Varying a minibinder against dephospho-CoA kinase

The binder covers a patch near the C-terminal end of its target, where nonpolar side chains on two strands and a helix lie among loops and acidic residues. The target is dephospho-CoA kinase from the Terrabacteria group, and the binder is a 74-residue miniprotein that meets it mainly with its own strands. All structures and outcomes here are computed, and none has been checked by experiment.

Target sequence: MDKQIFIINGSGGVGKDTFVEFVSTELNDLFKKFHTVINFSSVDKVKEIAREIGWNGKKSEKDRKFLSDLKILTSEYCDMPFESMKSKVAEFMKDEESRFLFLHIREPKEIARAVKEFDAKTLLIIRNSVKHITSNMADENVFNYNYDFIIDNSGTKEELNGKAKDFVQEVIDSE

Starting binder: MEIVYDGWLVKVKNLKDRKGKELTVLLFYPINPETGEPDYDQMHHLLIDKRLSEEEVLEKVKKVVPEIVEELSQ

Predicted complex (target, then binder):
């Protein structure tokens, strides 16, 4: 099975990490391995630096602004979030066990850049939201991109697991 | 496309996946009755696994808005 890079997007709390975990379980079972999937966020390095500055992991409005400003600053100074993704992709390509890499990217322009650079496929996880106004980081930009795969996580975790298995099978069949 | 219905701004996004299947995402924003401005930070959304006509969108909005309001009241 060839290596595949996916860019995964969705609003906060829609189950992106849970989906990747289910994909990982399925792919590990298929190949009788333990580490076939790598999960990486474009902002992991930004958060690492934020913690060194004094960020305590909270996500208040003040914290979210701080993280956003730090991402912008480090992007302008040295392209740090994108360079961290390039490094992870290089690591992934050398890793003999890994088959899928998921890159979490929120902004459509950054998604388009990553697709061009990494020959990646794109995936949207969506969950119908009728309740959580104050905790929802509403960003309609998530929907300003045409994704290769669109996964509806408005049901149960069992249903999401089934969709993860179908996703794995669809990717394998398209090789 | 945008609709205002019963104190909510509704935006329609049309998506197409890699197999050409068309989908609709409805984005719902409550309008502050005192200012008349939508609260863009309070987005709700609904995925529909087909493309909706304008008439179908309006029918769906009329059903969903009361459901959102009921959920918020709990």
């Amino acid at each position: 099975m060839d290596k595949q890079i996916f860019i995964i997007n969705g609003s906060g709390g829609v189950g992106k990490d849970t989906f990747v975990e289910f994909v990982s379980t399925e792919l590990n079972d298929l190949f009788k391995k333990f580490h076939t999937v790598i999960n990486f966020s474009s902002v992991d390095k930004v958060k690492e630096i934020a913690r060194e500055i004094g960020w305590n992991g909270k996500k208040s409005e003040k914290d979210r602004k701080f993280l956003s400003d730090l991402k912008i600053l480090t992007s302008e100074y040295c392209d740090m979030p994108f360079e961290s993704m390039k490094s992870k992709v290089a690591e992934f390509m050398k890793d003999e066990e890994s088959r899928f890499l998921f890159l979490h990217i929120r902004e459509p322009k950054e998604i388009a850049r990553a697709v061009k650079e990494f020959d990646a496929k794109t995936l949207l996880i969506i969950r119908n939201s009728v309740k959580h106004i104050t905790s929802n980081m509403a960003d309609e930009n998530v929907f300003n991109y045409n994704y290769d795969f669109i996964i509806d996580n408005s049901g149960t975790k069992e249903e999401l697991n089934g969709k993860a298995k179908d996703f794995v099978q669809e990717v394998i069949d398209s090789e | 496309m945008e609709i205002v219905y019963d104190g909510w701004l509704v935006k329609v996004k049309n998506l197409k996946d890699r197999k050409g299947k068309e989908l609709t995402v409805l984005l719902f924003y409550p309008i502050n009755p005192e200012t008349g401005e939508p609260d863009y930070d309070q987005m709700h959304h609904l995925l529909i696994d087909k493309r909706l006509s304008e008439e179908e969108v309006l029918e769906k909005v009329k059903k969903v808005v009361p459901e959102i309001v009921e959920e918020l009241s709990q």

Each step makes one mutation in the current lead, the best design so far, and compares the result with it.

The first step is H44W, on the binder's fourth strand, where His44 hydrogen-bonds to the backbone of target Ser129 and rests against Lys131. Predicted affinity is about the same, so the starting design remains the current lead. Tryptophan gives up both contacts and only grazes target Val130, which suggests that they contribute little here.

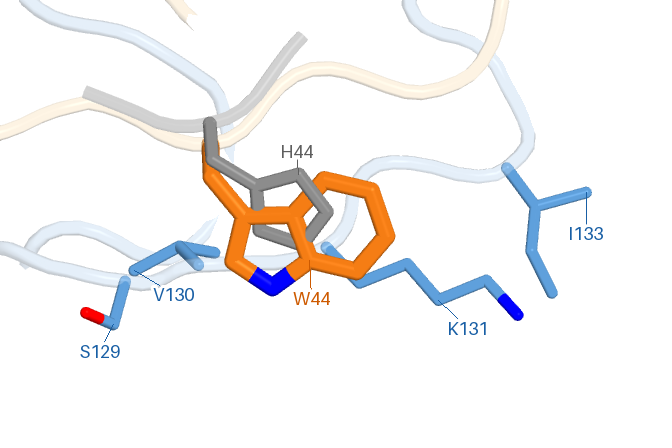
H44W beside target Ser129, Val130, Lys131 and Ile133, with the old side chain gray, the new one orange and the target's residues blue. The close-ups each come from a single predicted structure, whose polar contacts are dashed; the text counts only contacts that most of the models share.

Next, D49H changes a binder loop aspartate that has no lasting contact with the target. The modelled interaction gets stronger, and the mutation is kept. His49 hydrogen-bonds to target Asp152 and packs against it, so the likely gain comes from replacing a like charge with a hydrogen-bond partner. Among other shifts, binder Val64 reaches target Val130, while binder Arg18 loses its salt bridge to target Glu170.

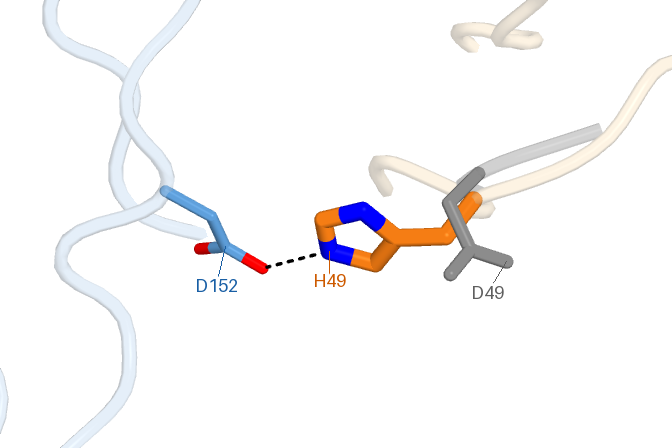
D49H, shown with target Asp152.

On the binder's second strand, D17N removes the charge from an aspartate that brushes target Tyr147 and Asp148. The variant is a poorer predicted binder and is dropped. Asparagine makes the same faint contacts, which leaves the result unexplained.

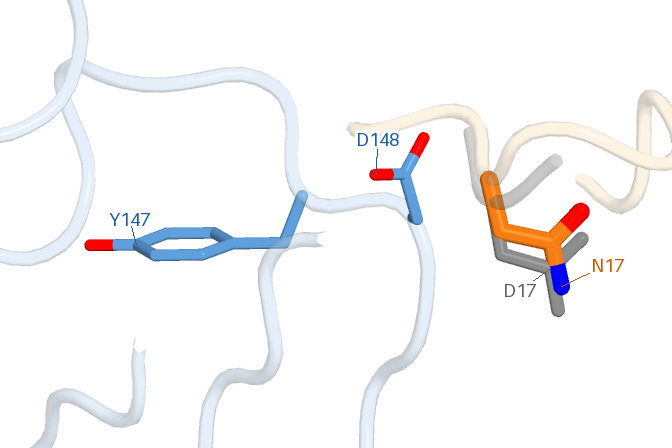
D17N near target Tyr147 and Asp148.

K16F puts an aromatic ring in place of the neighboring binder lysine, which only skims target Tyr147. The calculation disfavors it, and Lys16 stays. Phenylalanine hardly reaches target Tyr147 and Ile150, so it probably finds too little surface to bury. Nearby, the salt bridge to target Glu170 passes from binder Lys19 to Arg18, which stops packing against target Asp148.

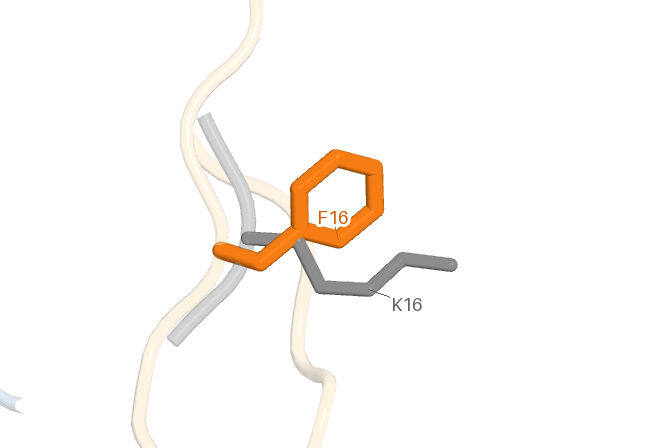
K16F, with no target residue close enough to be drawn.

K13Q alters a second-strand lysine that forms a salt bridge with target Glu140, hydrogen-bonds to Asn144 and lies against Glu140 and Phe143. Predicted affinity is lower, so the current lead keeps Lys13. Glutamine retains only the contact with Phe143. Being neutral, it cannot form the salt bridge, and it may be too short to reach Asn144.

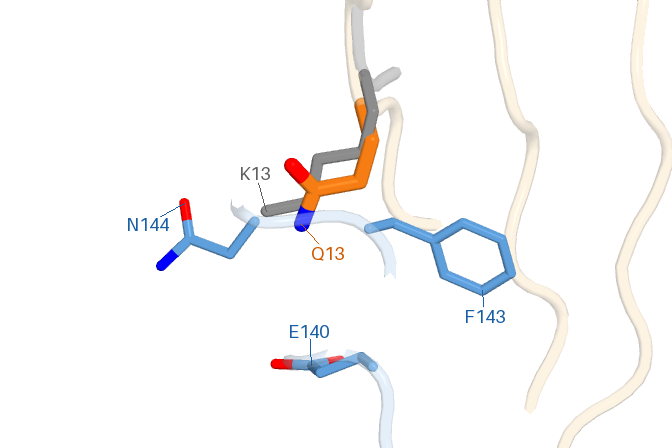
K13Q with target Glu140, Phe143 and Asn144.

Back on the fourth strand, H45V replaces a histidine that touches target Ile126 and Phe143 and hydrogen-bonds to Ser129 and the backbone of Arg127. This variant is a better predicted binder and becomes the current lead. Val45 loses the histidine's side-chain contacts but keeps the backbone pairing with target Ser129 and extends it to Val130. Valine's branched side chain suits strands, so it may steady the binder where the two backbones meet.

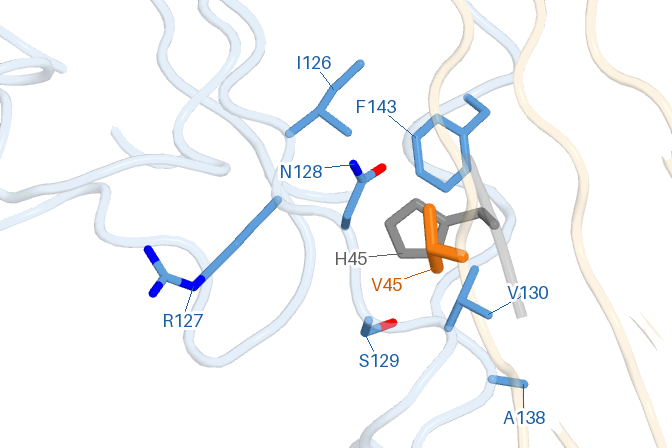
H45V amid target residues including Ile126, Arg127, Ser129, Val130 and Phe143.

One position along, L46Q swaps a leucine resting on target Val130 for a polar residue. The change is predicted to be harmless but brings no gain, and Leu46 is retained. Glutamine makes only glancing contact with target Asn128 and Val130, and binder Val45 loses its backbone bond to Val130. Neither that bond nor the leucine's packing seems essential.

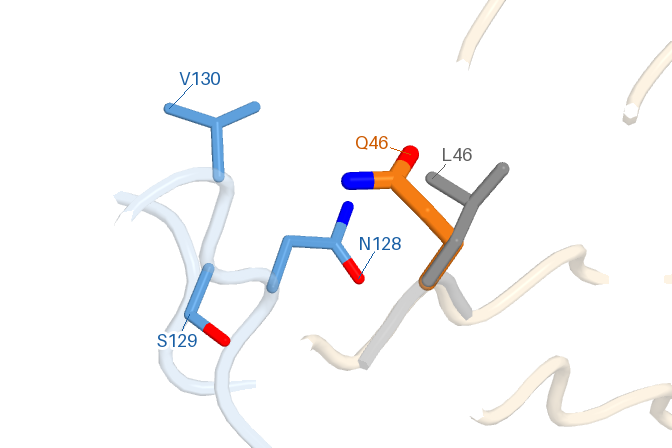
L46Q beside target Asn128, Ser129 and Val130.

In the binder's helix, L72I reshapes a side chain that sits against target Ile133. The modelled interaction holds steady, and the current lead stands. Isoleucine meets the same residue, so either isomer appears to serve. The backbone bond between binder Val45 and target Val130 again disappears at no evident cost.

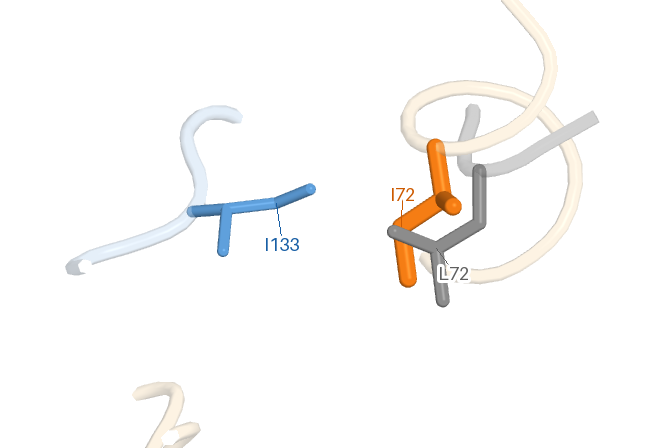
L72I next to target Ile133.

M43H concerns a binder loop methionine lying along target Asp139 and Glu140. The mutation is predicted to be harmful and is set aside. Histidine contacts target Ala138 instead, and binder Glu71 no longer packs against target Lys131. A rigid ring probably follows this surface less well than methionine's flexible chain.

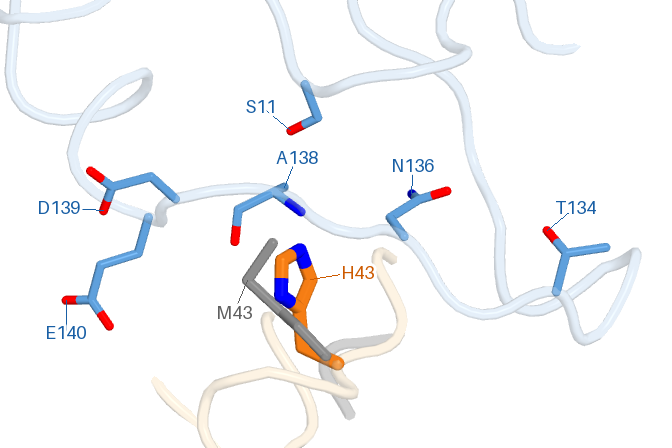
M43H with nearby target residues, including Ala138, Asp139 and Glu140.

On the third strand, L27K introduces a charge where leucine presses against target Glu140 and Phe143. The modelled interaction gets much weaker, and Leu27 stays. The new lysine still touches Phe143 but forms no salt bridge with Glu140, and binder Lys13 loses its bonds to target Glu140 and Asn144. A second positive charge in this partly nonpolar spot likely displaces the lysine already serving it.

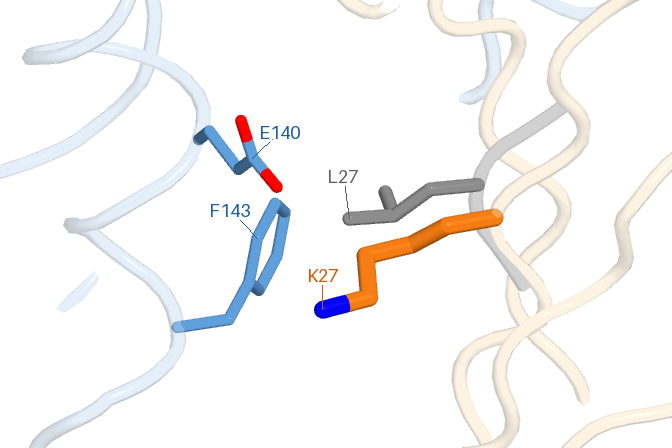
L27K facing target Glu140 and Phe143.

The next step tries D17N again, now in a lead that carries Val45 and whose Asp17 leans on target Ile150. Predicted affinity is essentially unchanged, and the mutation is not adopted. Asparagine lightly touches target Tyr147, Asp148 and Ile150. It helps in neither background, and the contacts do not explain why it was costly only in the earlier one.

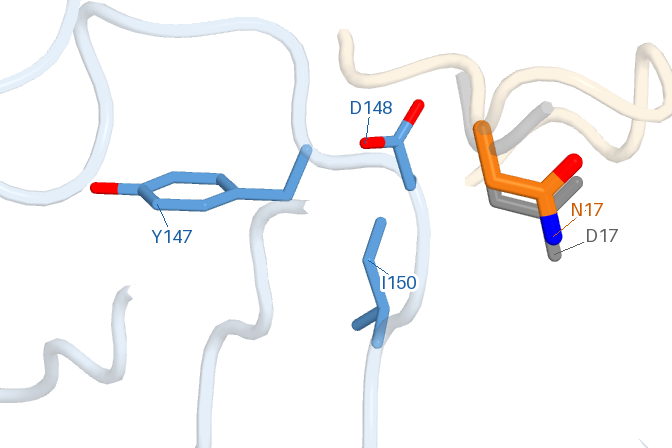
D17N near target Tyr147, Asp148 and Ile150.

K19S shortens a binder loop lysine that forms a salt bridge with target Glu170. The calculation is indifferent, so Lys19 remains. Serine has no stable contact with the target, which suggests that the bridge is worth little, as is common for charge pairs exposed to water.

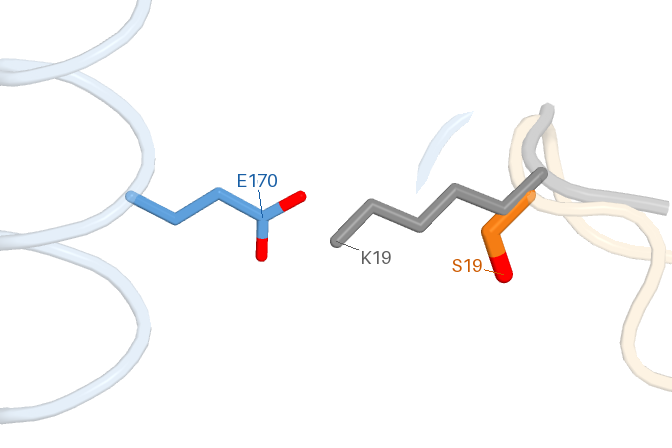
K19S, shown with target Glu170.

I68L exchanges isomers at a helix position that touches target Val130. The variant is about as good a predicted binder as the current lead and does not replace it. Leucine keeps that contact, apparently filling the same role. Elsewhere, binder Phe28, Met43 and His44 gain contacts with the target loop spanning Val130 to Asn136, while binder Glu71 loses its packing on target Lys131.

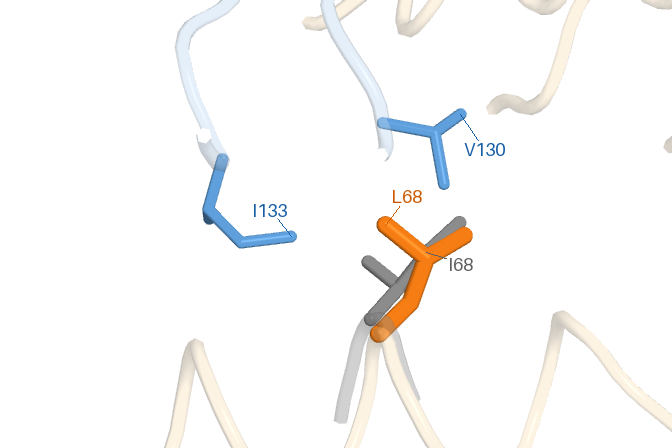
I68L beside target Val130 and Ile133.

L23Y enlarges a third-strand side chain that lies against target Ile150. Predicted affinity is higher, and the mutation is carried forward. Tyrosine has the same partner, and binder Val45 loses its backbone bond to target Val130, so the contacts alone do not explain the gain. The broad ring may simply cover Ile150 better.

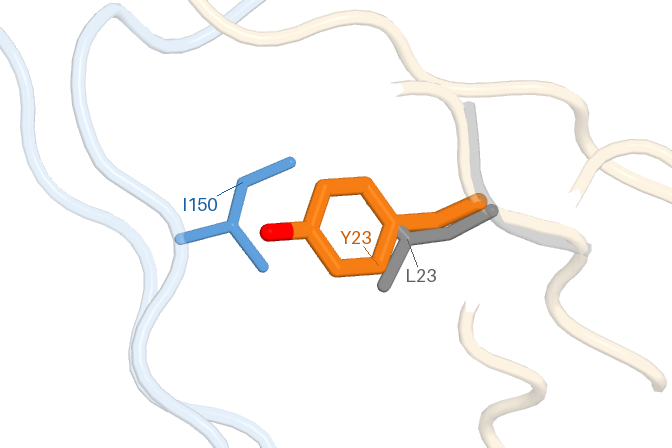
L23Y next to target Ile150.

L47R replaces a fourth-strand leucine that packs against target Ile126 and Asp152 while its backbone hydrogen-bonds to Asn128. The calculation strongly disfavors it, and Leu47 is kept. Arginine preserves those contacts and even adds a salt bridge to Asp152. However, binder His49 stops packing against that aspartate, and binder His44 loses its bond to target Ser129. A bulky charged group beside nonpolar Ile126 probably costs more than the bridge returns.

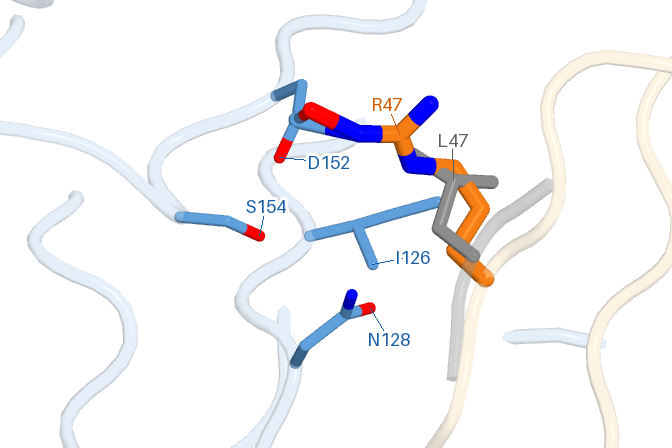
L47R among target Ile126, Asn128, Asp152 and Ser154.

The best design overall combines D49H, H45V and L23Y. It is a far better predicted binder than the start, and its interface is modelled with confidence.

Final binder: MEIVYDGWLVKVKNLKDRKGKEYTVLLFYPINPETGEPDYDQMHVLLIHKRLSEEEVLEKVKKVVPEIVEELSQ

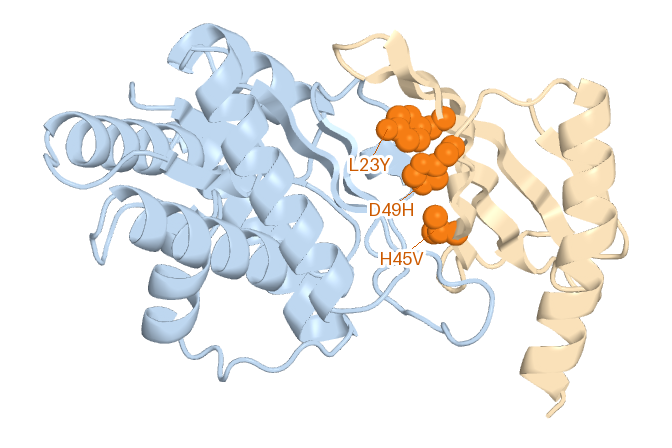
The whole final complex, with the target pale blue, the binder pale orange and the side chains that differ from the start as orange spheres.

The predictions favor a binder that covers target Ile126, Phe143 and Ile150 with nonpolar or aromatic side chains, here Leu47, Leu27 and Tyr23. They also favor a strand-forming valine at binder position 45, pairing its backbone with target Ser129, and a flexible methionine at 43. Among the polar contacts, target Glu140 is well served by binder Lys13, and target Asp152 by a histidine at binder position 49.

Binder positions 19, 44, 46, 68 and 72 tolerate the substitutions tried, without gain. The calculations argue against phenylalanine at 16 and give no reason for asparagine at 17. Above all, they disfavor trading the leucines at 27 and 47 for positive charges, even with an acidic target residue within reach.